Designing a minibinder for the Obg domain of GTPase Obg

The site on the Obg domain of GTPase Obg from Mycolicibacterium paratuberculosis is mostly loop, with a short strand and a little helix. A binder must satisfy exposed backbone groups, cover scattered hydrophobic side chains and accommodate the charges around them. Nothing here is measured: all structures and outcomes are computed predictions.

Target sequence: PRFVDRVVIHARAGSGGNGCASVHREKFKPLGGPDGGNGGRGGSIVFVVDPQVHTLLDFHFHPHISAPSGKQGMGNNRDGAAGADLEVKVPDGTVVLDENGRLLADLVGAGTRFEAAAGGRGGLGNAALASRARKAPGFALLGEPGETRELTLELKTV

Starting binder, with 65 residues: LFKEFPNPEDFYDSAEDAREVFKESKEKLKEYFKDKMNEFAKKVLKDLDELKNRIVKKLEEREKQ

Here is the predicted structure of the unmutated complex.
């Protein structure tokens, strides 16, 4: 008979960084324009099949995985850095289920990839939102939260 | 869903100017979200309309005085 190794994990993708609302003010340019930069995107969590990984044991010890968020935008048109994606190695044949038991993926074959949780979109700075006449809106867009997922990983073992 | 300057109505010359700027901002946001119009994007567009209405109302009241 086959045994099923099963683990519930909590994946948190990174949020997008907030856009910056700023106005560049120069002594000799009274019509200074918006200069807030965009936030960086959040990192995604990506499962990657690695044939040299044979168990889900690491997930039993470390069931909470997270990817970094993007950084916020800054003045002087400086965008925030993106958060790095987190690649998480899983055994060949790992099955991914959502919190309701619905099959999300059956990960077969070396190098097979599955985005388990999507990073959030970076926010927009007021420079990106400015009108054609360089009129600053008085606001910037905040970053999108990253996905959070409760996932069940299953692996049949013998 | 937006970070605002203090007194954001002061960024506009008139209610009509504000309407034009918000129209352009809305178009930029629609383009930014065109590949994925998820619930976050829908909320952003709704909040933008609400922000526009608030600022336009303040400007119209100021113009009546």
């Amino acid at each position: 008979p086959r045994f099923v190794d099963r683990v519930v994990i909590h994946a948190r993708a990174g949020s997008g960084g907030n856009g910056c609302a700023s106005v560049h003010r120069e002594k000799f340019k009274p019509l200074g324009g918006p200069d807030g930069g965009n936030g960086g995107r959040g990192g995604s969590i990506v499962f990657v099949v690695d044939p040299q990984v044979h168990t889900l044991l690491d997930f039993h010890f470390h069931p909470h995985i997270s990817a970094p968020s993007g950084k916020q935008g800054m003045g002087n048109n400086r965008d925030g850095a993106a958060g790095a994606d987190l690649e998480v190695k899983v055994p060949d044949g790992t099955v991914v289920l959502d919190e309701n038991g619905r099959l999300l993926a059956d990960l077969v074959g070396a190098g097979t990839r599955f985005e388990a949780a999507a990073g959030g979109r970076g926010g927009l700075g007021n420079a990106a939102l400015a009108s054609r006449a360089r009129k600053a809106p008085g606001f910037a867009l905040l970053g999108e939260p990253g996905e959070t997922r409760e996932l069940t990983l299953e692996l049949k073992t013998v | 869903l937006f970070k605002e300057f203090p007194n954001p109505e002061d960024f506009y010359d008139s209610a009509e100017d504000a309407r034009e700027v918000f129209k352009e901002s809305k178009e930029k946001l629609k383009e930014y979200f065109k590949d994925k119009m998820n619930e976050f994007a829908k909320k952003v567009l709704k909040d933008l309309d609400e922000l526009k209405n608030r600022i336009v109302k303040k400007l119209e009241e100021r113009e009546k005085q």

The binder lays its N-terminal strand alongside target residues A140 to L142 and sets two helices against the neighboring surface. Each design edits the template, meaning the best binder so far, and is compared with it.

The first design combines F22K in helix 1 with L48M in helix 2. Both original residues pack against target F139. The modelled interface is much less stable, and no reliable bound arrangement emerges. Placing a charge in this hydrophobic cluster is a plausible cause, although the two edits cannot be separated.

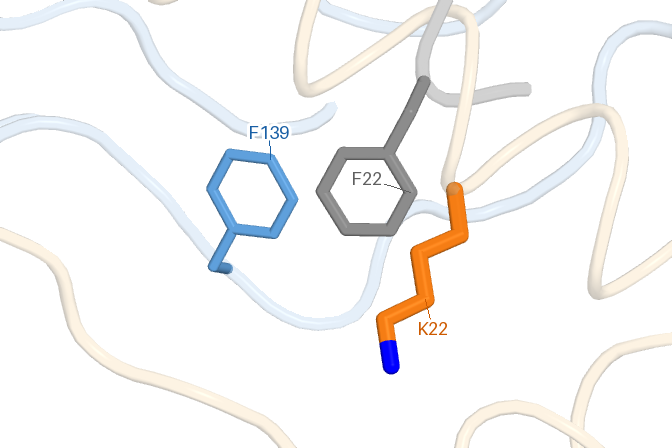
F22K is shown with target F139, with the old side chain gray, the new one orange and the target blue. The close-ups each come from a single predicted structure, whose polar contacts are dashed; the discussion ignores those that don't recur across predictions.

D17E lengthens an acid in helix 1 that packs against target K135 and forms a salt bridge with it. The predicted hold on the target stays about as it was. Glutamate keeps both interactions, probably because the flexible lysine can adjust to either length. The template is unchanged.

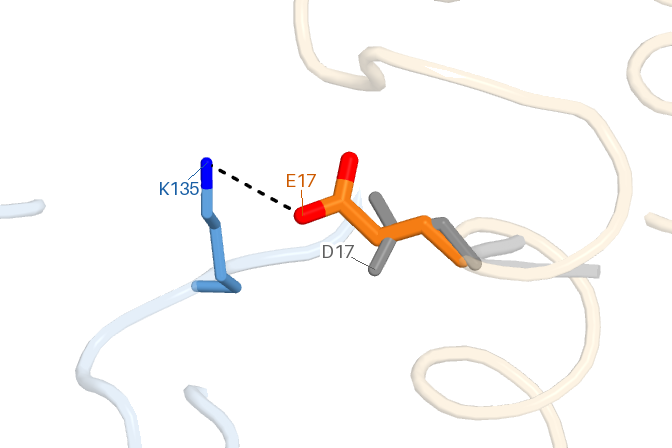
D17E is shown with target K135.

The next design pairs E4N with K28W. Binder E4, in the strand, only grazes the target, while K28 in helix 1 packs on target L129 and hydrogen-bonds to the backbone of A130. The binding prediction is a loss. N4 remains peripheral, and W28 covers target L124 and L129 but lacks the backbone bond. Binder Y32 also loses its bond to target G122. Added hydrophobic contact may not repay these losses, though neither edit is tested alone.

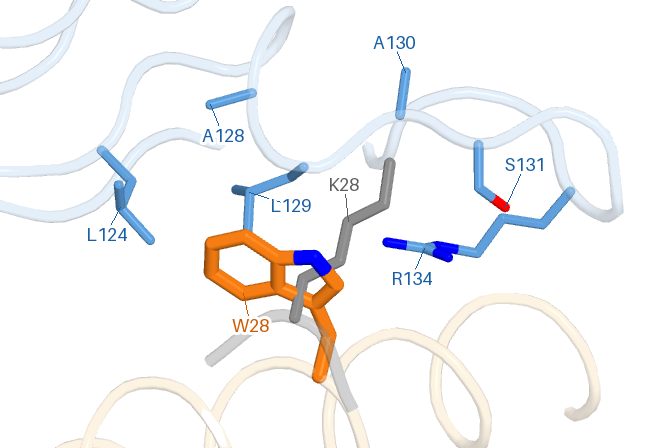
K28W is shown with target L124, L129 and A130.

P8N replaces a loop proline that hardly reaches target G138. This binder is predicted to be a much stronger hit than the template. Asparagine packs against G138 and hydrogen-bonds to its backbone, while binder F11 and Y12 settle against target P137. A small polar side chain suits exposed backbone, and removing proline may also let the loop fit better. P8N enters the template.

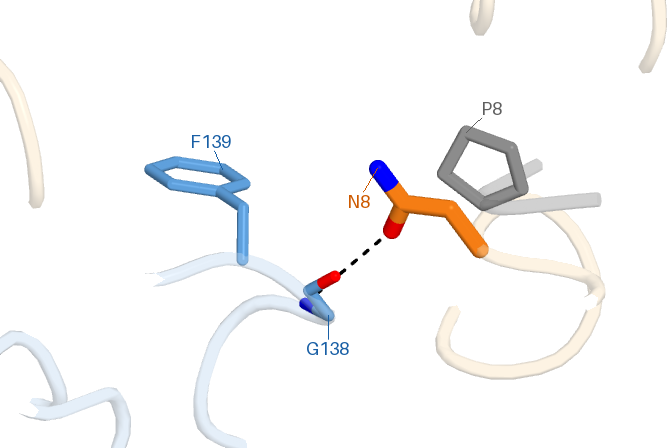
P8N is shown with target G138 and F139.

K36R alters a loop lysine that packs on target R121 and hydrogen-bonds to it through the binder's backbone. The edit is predicted to be neutral for binding. Arginine keeps the backbone bond and trades the packing for a salt bridge with target E147, perhaps an even exchange. It is not retained.

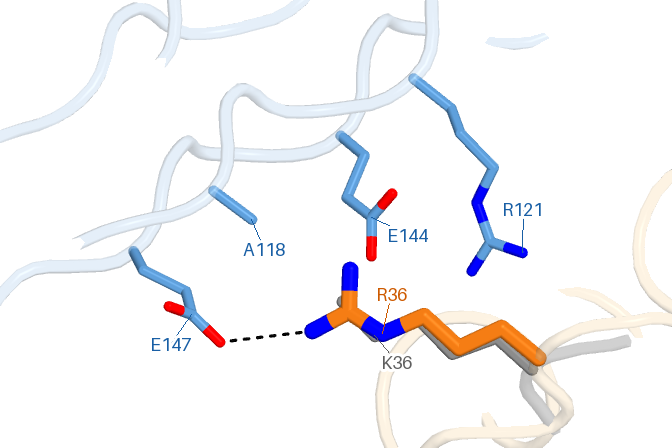
K36R is shown with target R121 and E147.

N8L and V44W come together, replacing the asparagine bonded to target G138 and a helix 2 valine resting on target L141. The modelled complex weakens greatly. L8 still touches G138 but cannot make the side-chain hydrogen bond, and binder F11 and Y12 leave target P137. W44 spreads across target L141, L142 and E144. The disturbed loop, crowding by tryptophan, or both could be responsible.

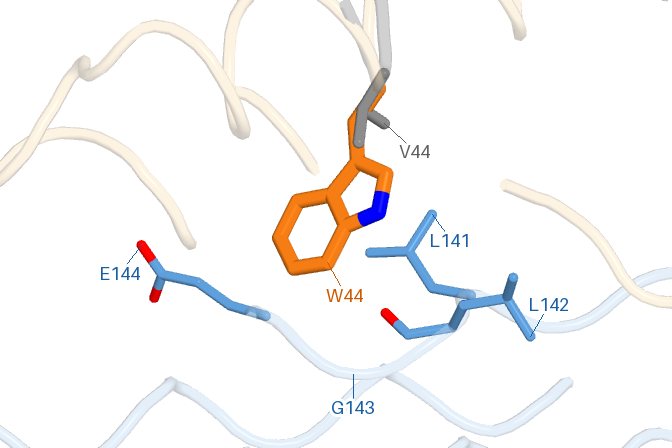
V44W is shown with target L141, L142 and E144.

Y32F removes the hydroxyl from a helix 1 tyrosine that packs on target R121, L124 and L141 and bonds to the backbone of G122. The predicted interface is about as stable as before. Phenylalanine preserves the packing without the hydrogen bond, suggesting that the ring does most of the work. The template keeps tyrosine.

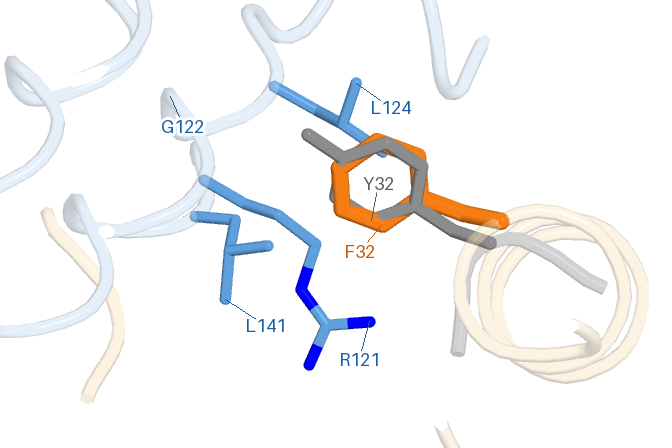
Y32F is shown with target R121, G122, L124 and L141.

N38K changes a loop asparagine that hydrogen-bonds to target R121 and E144. It leaves the predicted hold far looser. Lysine finds no lasting contact, and binder F33 and K36 lose interactions with R121. A short, neutral amide can serve both a base and an acid, whereas lysine only donates hydrogen bonds and may be repelled by the arginine.

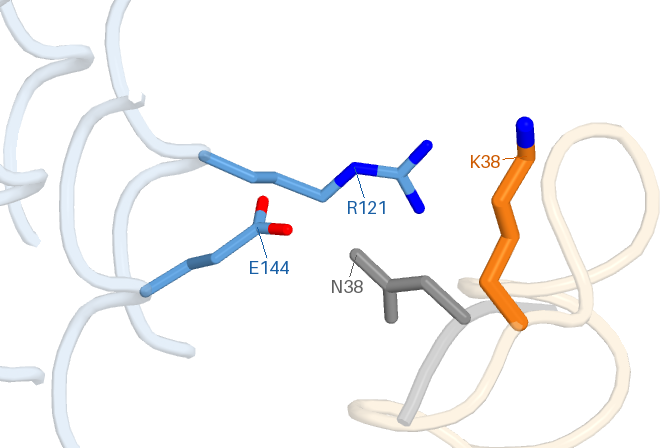
N38K is shown with target R121 and E144.

F5L edits the loop following the binder's strand, where phenylalanine packs on target A21, S22, V23 and G138 and makes a backbone-to-backbone bond with G138. The computed effect on binding is a gain. Leucine gives up V23 but keeps the rest, and binder S25 now bonds to the backbone of target L129 and packs on F139. Replacing the rigid ring may let the binder seat more comfortably. F5L is carried forward.

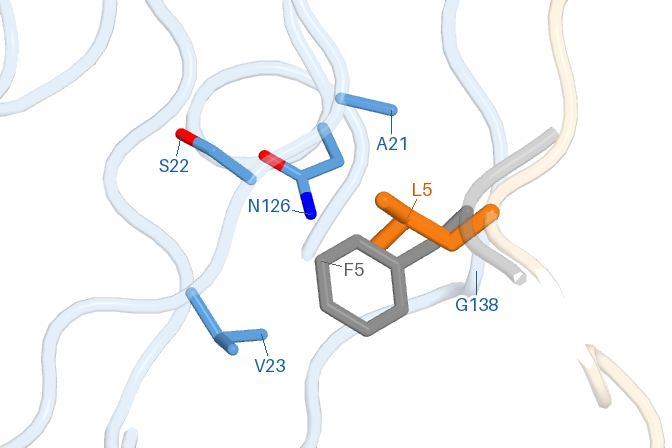
F5L is shown with target A21, S22, V23 and G138.

F11L is combined with D17E. Binder F11, in a loop, packs on target V23 and G138, and D17 forms a salt bridge with target K135. The result is predicted to be a stronger hit than the template. L11 only brushes the target, E17 packs on K135 without the salt bridge, and binder N8 loses its bond to G138, although Y32 regains contact with target L141. These contacts do not readily explain the gain. The earlier neutral result for D17E points toward F11L, but it came from a different template. Both edits are kept.

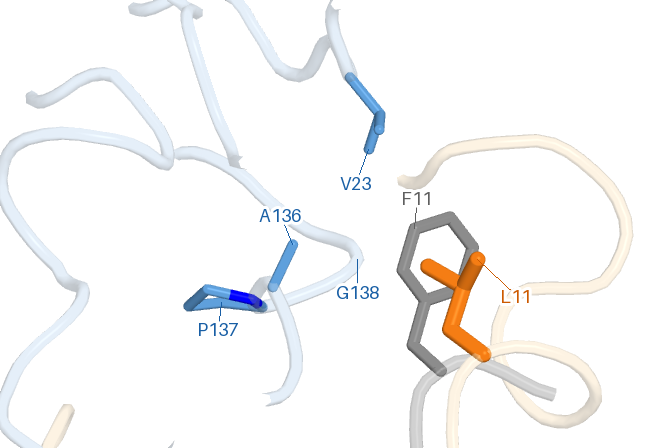
F11L is shown with target V23, A136, P137 and G138.

E4D shortens the peripheral strand glutamate, and the accompanying F33Y adds a hydroxyl to a helix 1 ring lying against target R121. Together they are predicted to be highly detrimental to binding. D4 still makes little contact. Y33 reaches target L141, while binder Y32 loses that contact and S25 disengages from target L129 and F139. The larger ring may displace its neighbor, but aspartate's poor fit to strands could also contribute.

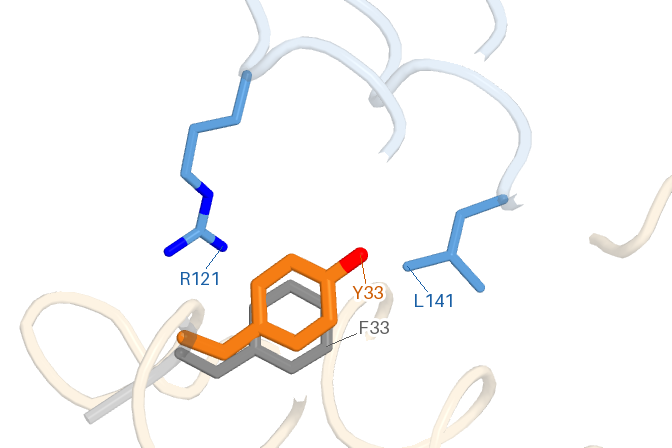
F33Y is shown with target R121 and L141.

F2L replaces the strand phenylalanine that packs on target F139 and L141. Owing to this edit, the predicted complex weakens sharply. Leucine touches the same residues, but binder S25 loses its contacts with target L129 and F139. A broad aromatic face probably fills this space better and supports the surrounding packing.

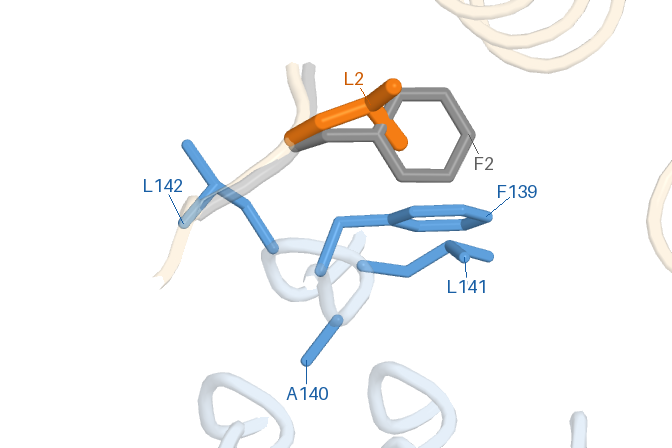
F2L is shown with target F139 and L141.

S25L enlarges the helix 1 serine that bonds to the backbone of target L129 and touches F139. The modelled interface becomes far less stable. Leucine packs on both residues but forfeits the hydrogen bond, and binder Y12, V21 and K28 all lose contacts. The extra bulk likely pushes the helix away from a close-fitting surface.

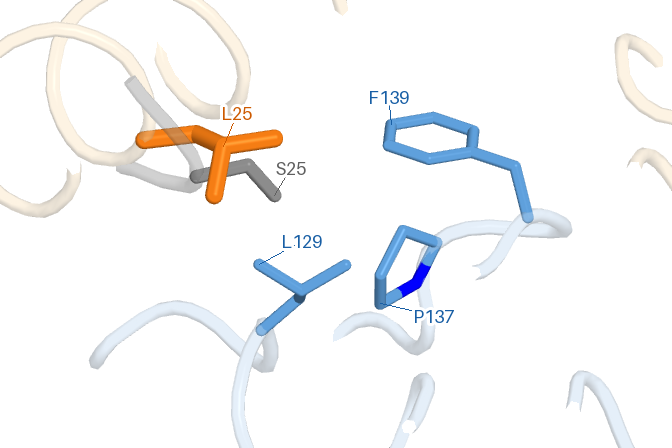
S25L is shown with target L129, P137 and F139.

V21A trims a helix 1 valine that lies against target K135 and P137. The hold on the target is expected to be much looser. Alanine makes no consistent contact, binder Y12 loses its bond to target G138, and S25 leaves target F139. Valine's branches appear to brace this stretch of target loop.

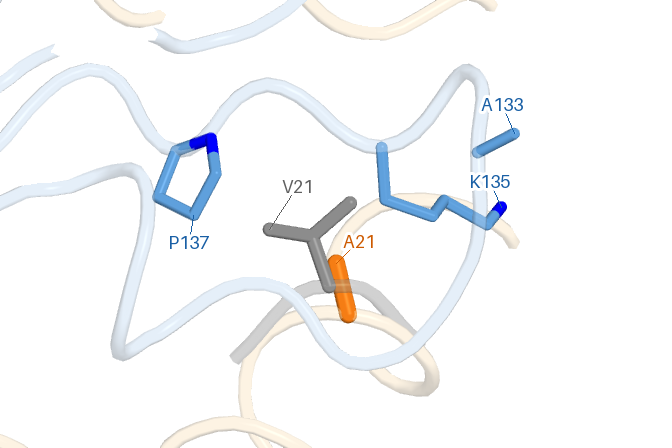
V21A is shown with target K135 and P137.

D13E extends a loop aspartate that forms a salt bridge with target K135. The predicted change in binding is a loss. Glutamate has the same charge but scarcely contacts the lysine, so the shorter side chain probably positions its carboxylate better.

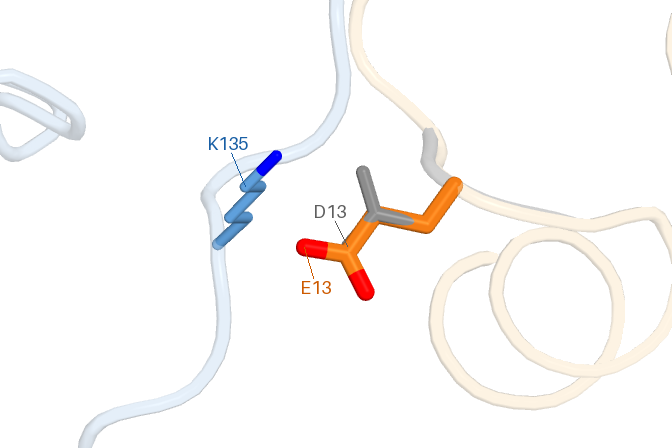
D13E is shown with target K135.

F33W enlarges the ring packed against target R121. This binder is modelled as a far weaker hit than the template. Tryptophan touches both R121 and E144 of the target, but binder K36 and N38 lose their hydrogen bonds to R121. As with the design containing tyrosine here, extra bulk seems to disrupt neighboring contacts.

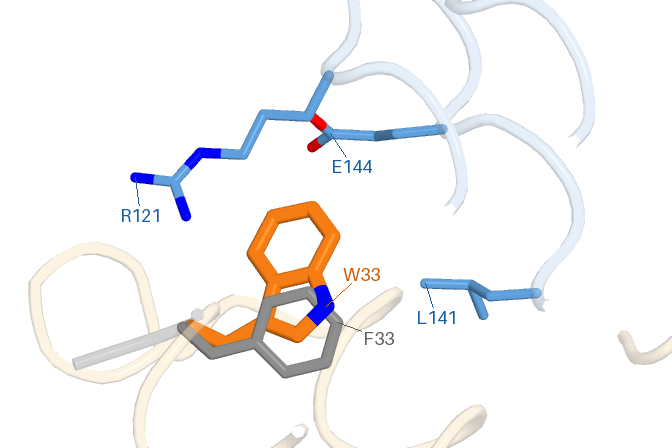
F33W is shown with target R121, L141 and E144.

L5M replaces the leucine that packs on target A21, S22 and G138. Its predicted effect on binding is neutral. Methionine keeps these contacts and the backbone bond and adds target V23, while binder Y32 loses its packing on target R121. Either nonaromatic hydrophobic side chain seems to fit, and the template keeps leucine.

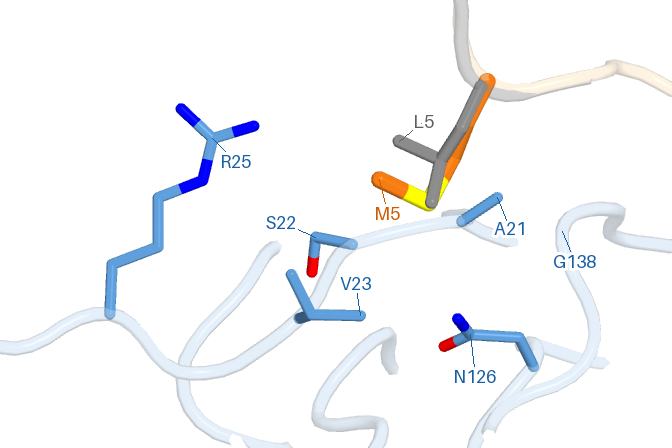
L5M is shown with target A21, S22, V23 and G138.

The best design overall carries F5L, P8N, F11L and D17E. It has a confidently modelled interface and is predicted to bind far better than the starting binder.

Final sequence: LFKELPNNEDLYDSAEEAREVFKESKEKLKEYFKDKMNEFAKKVLKDLDELKNRIVKKLEEREKQ

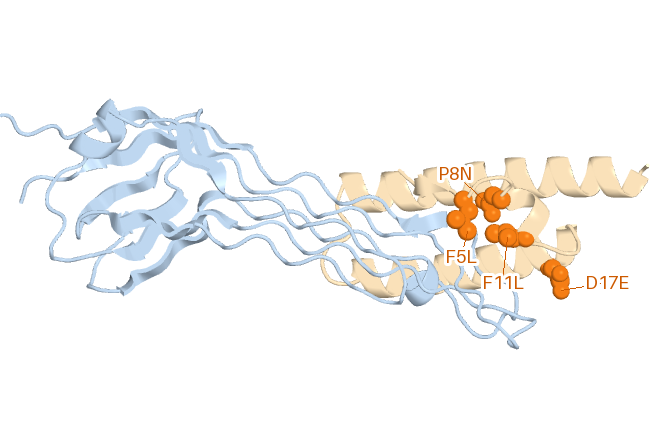
The final complex shows the target in pale blue and the binder in pale orange, with side chains that differ from the start as orange spheres.

For this target, the predictions favor a binder that pairs its backbone with target G138, A140 and L142 and surrounds target F139 and L141 with hydrophobic side chains. On the binder, that means keeping the ring of F2, with F22, V44 and L48 nearby, although those three are only tested in paired edits. Helix 1 does best with a small, polar S25, a branched V21, either tyrosine or phenylalanine at 32, and F33 against target R121. The early loop favors leucine or methionine at 5, asparagine over proline at 8, and probably leucine at 11. At the charged margins, D13 suits target K135 and N38 links target R121 and E144, while binder positions 17 and 36 tolerate like-charged replacements. The predictions argue against added bulk at 25 or 33, smaller side chains at 2 or 21, a longer acid at 13, and lysine at 38 or, less certainly, at 22.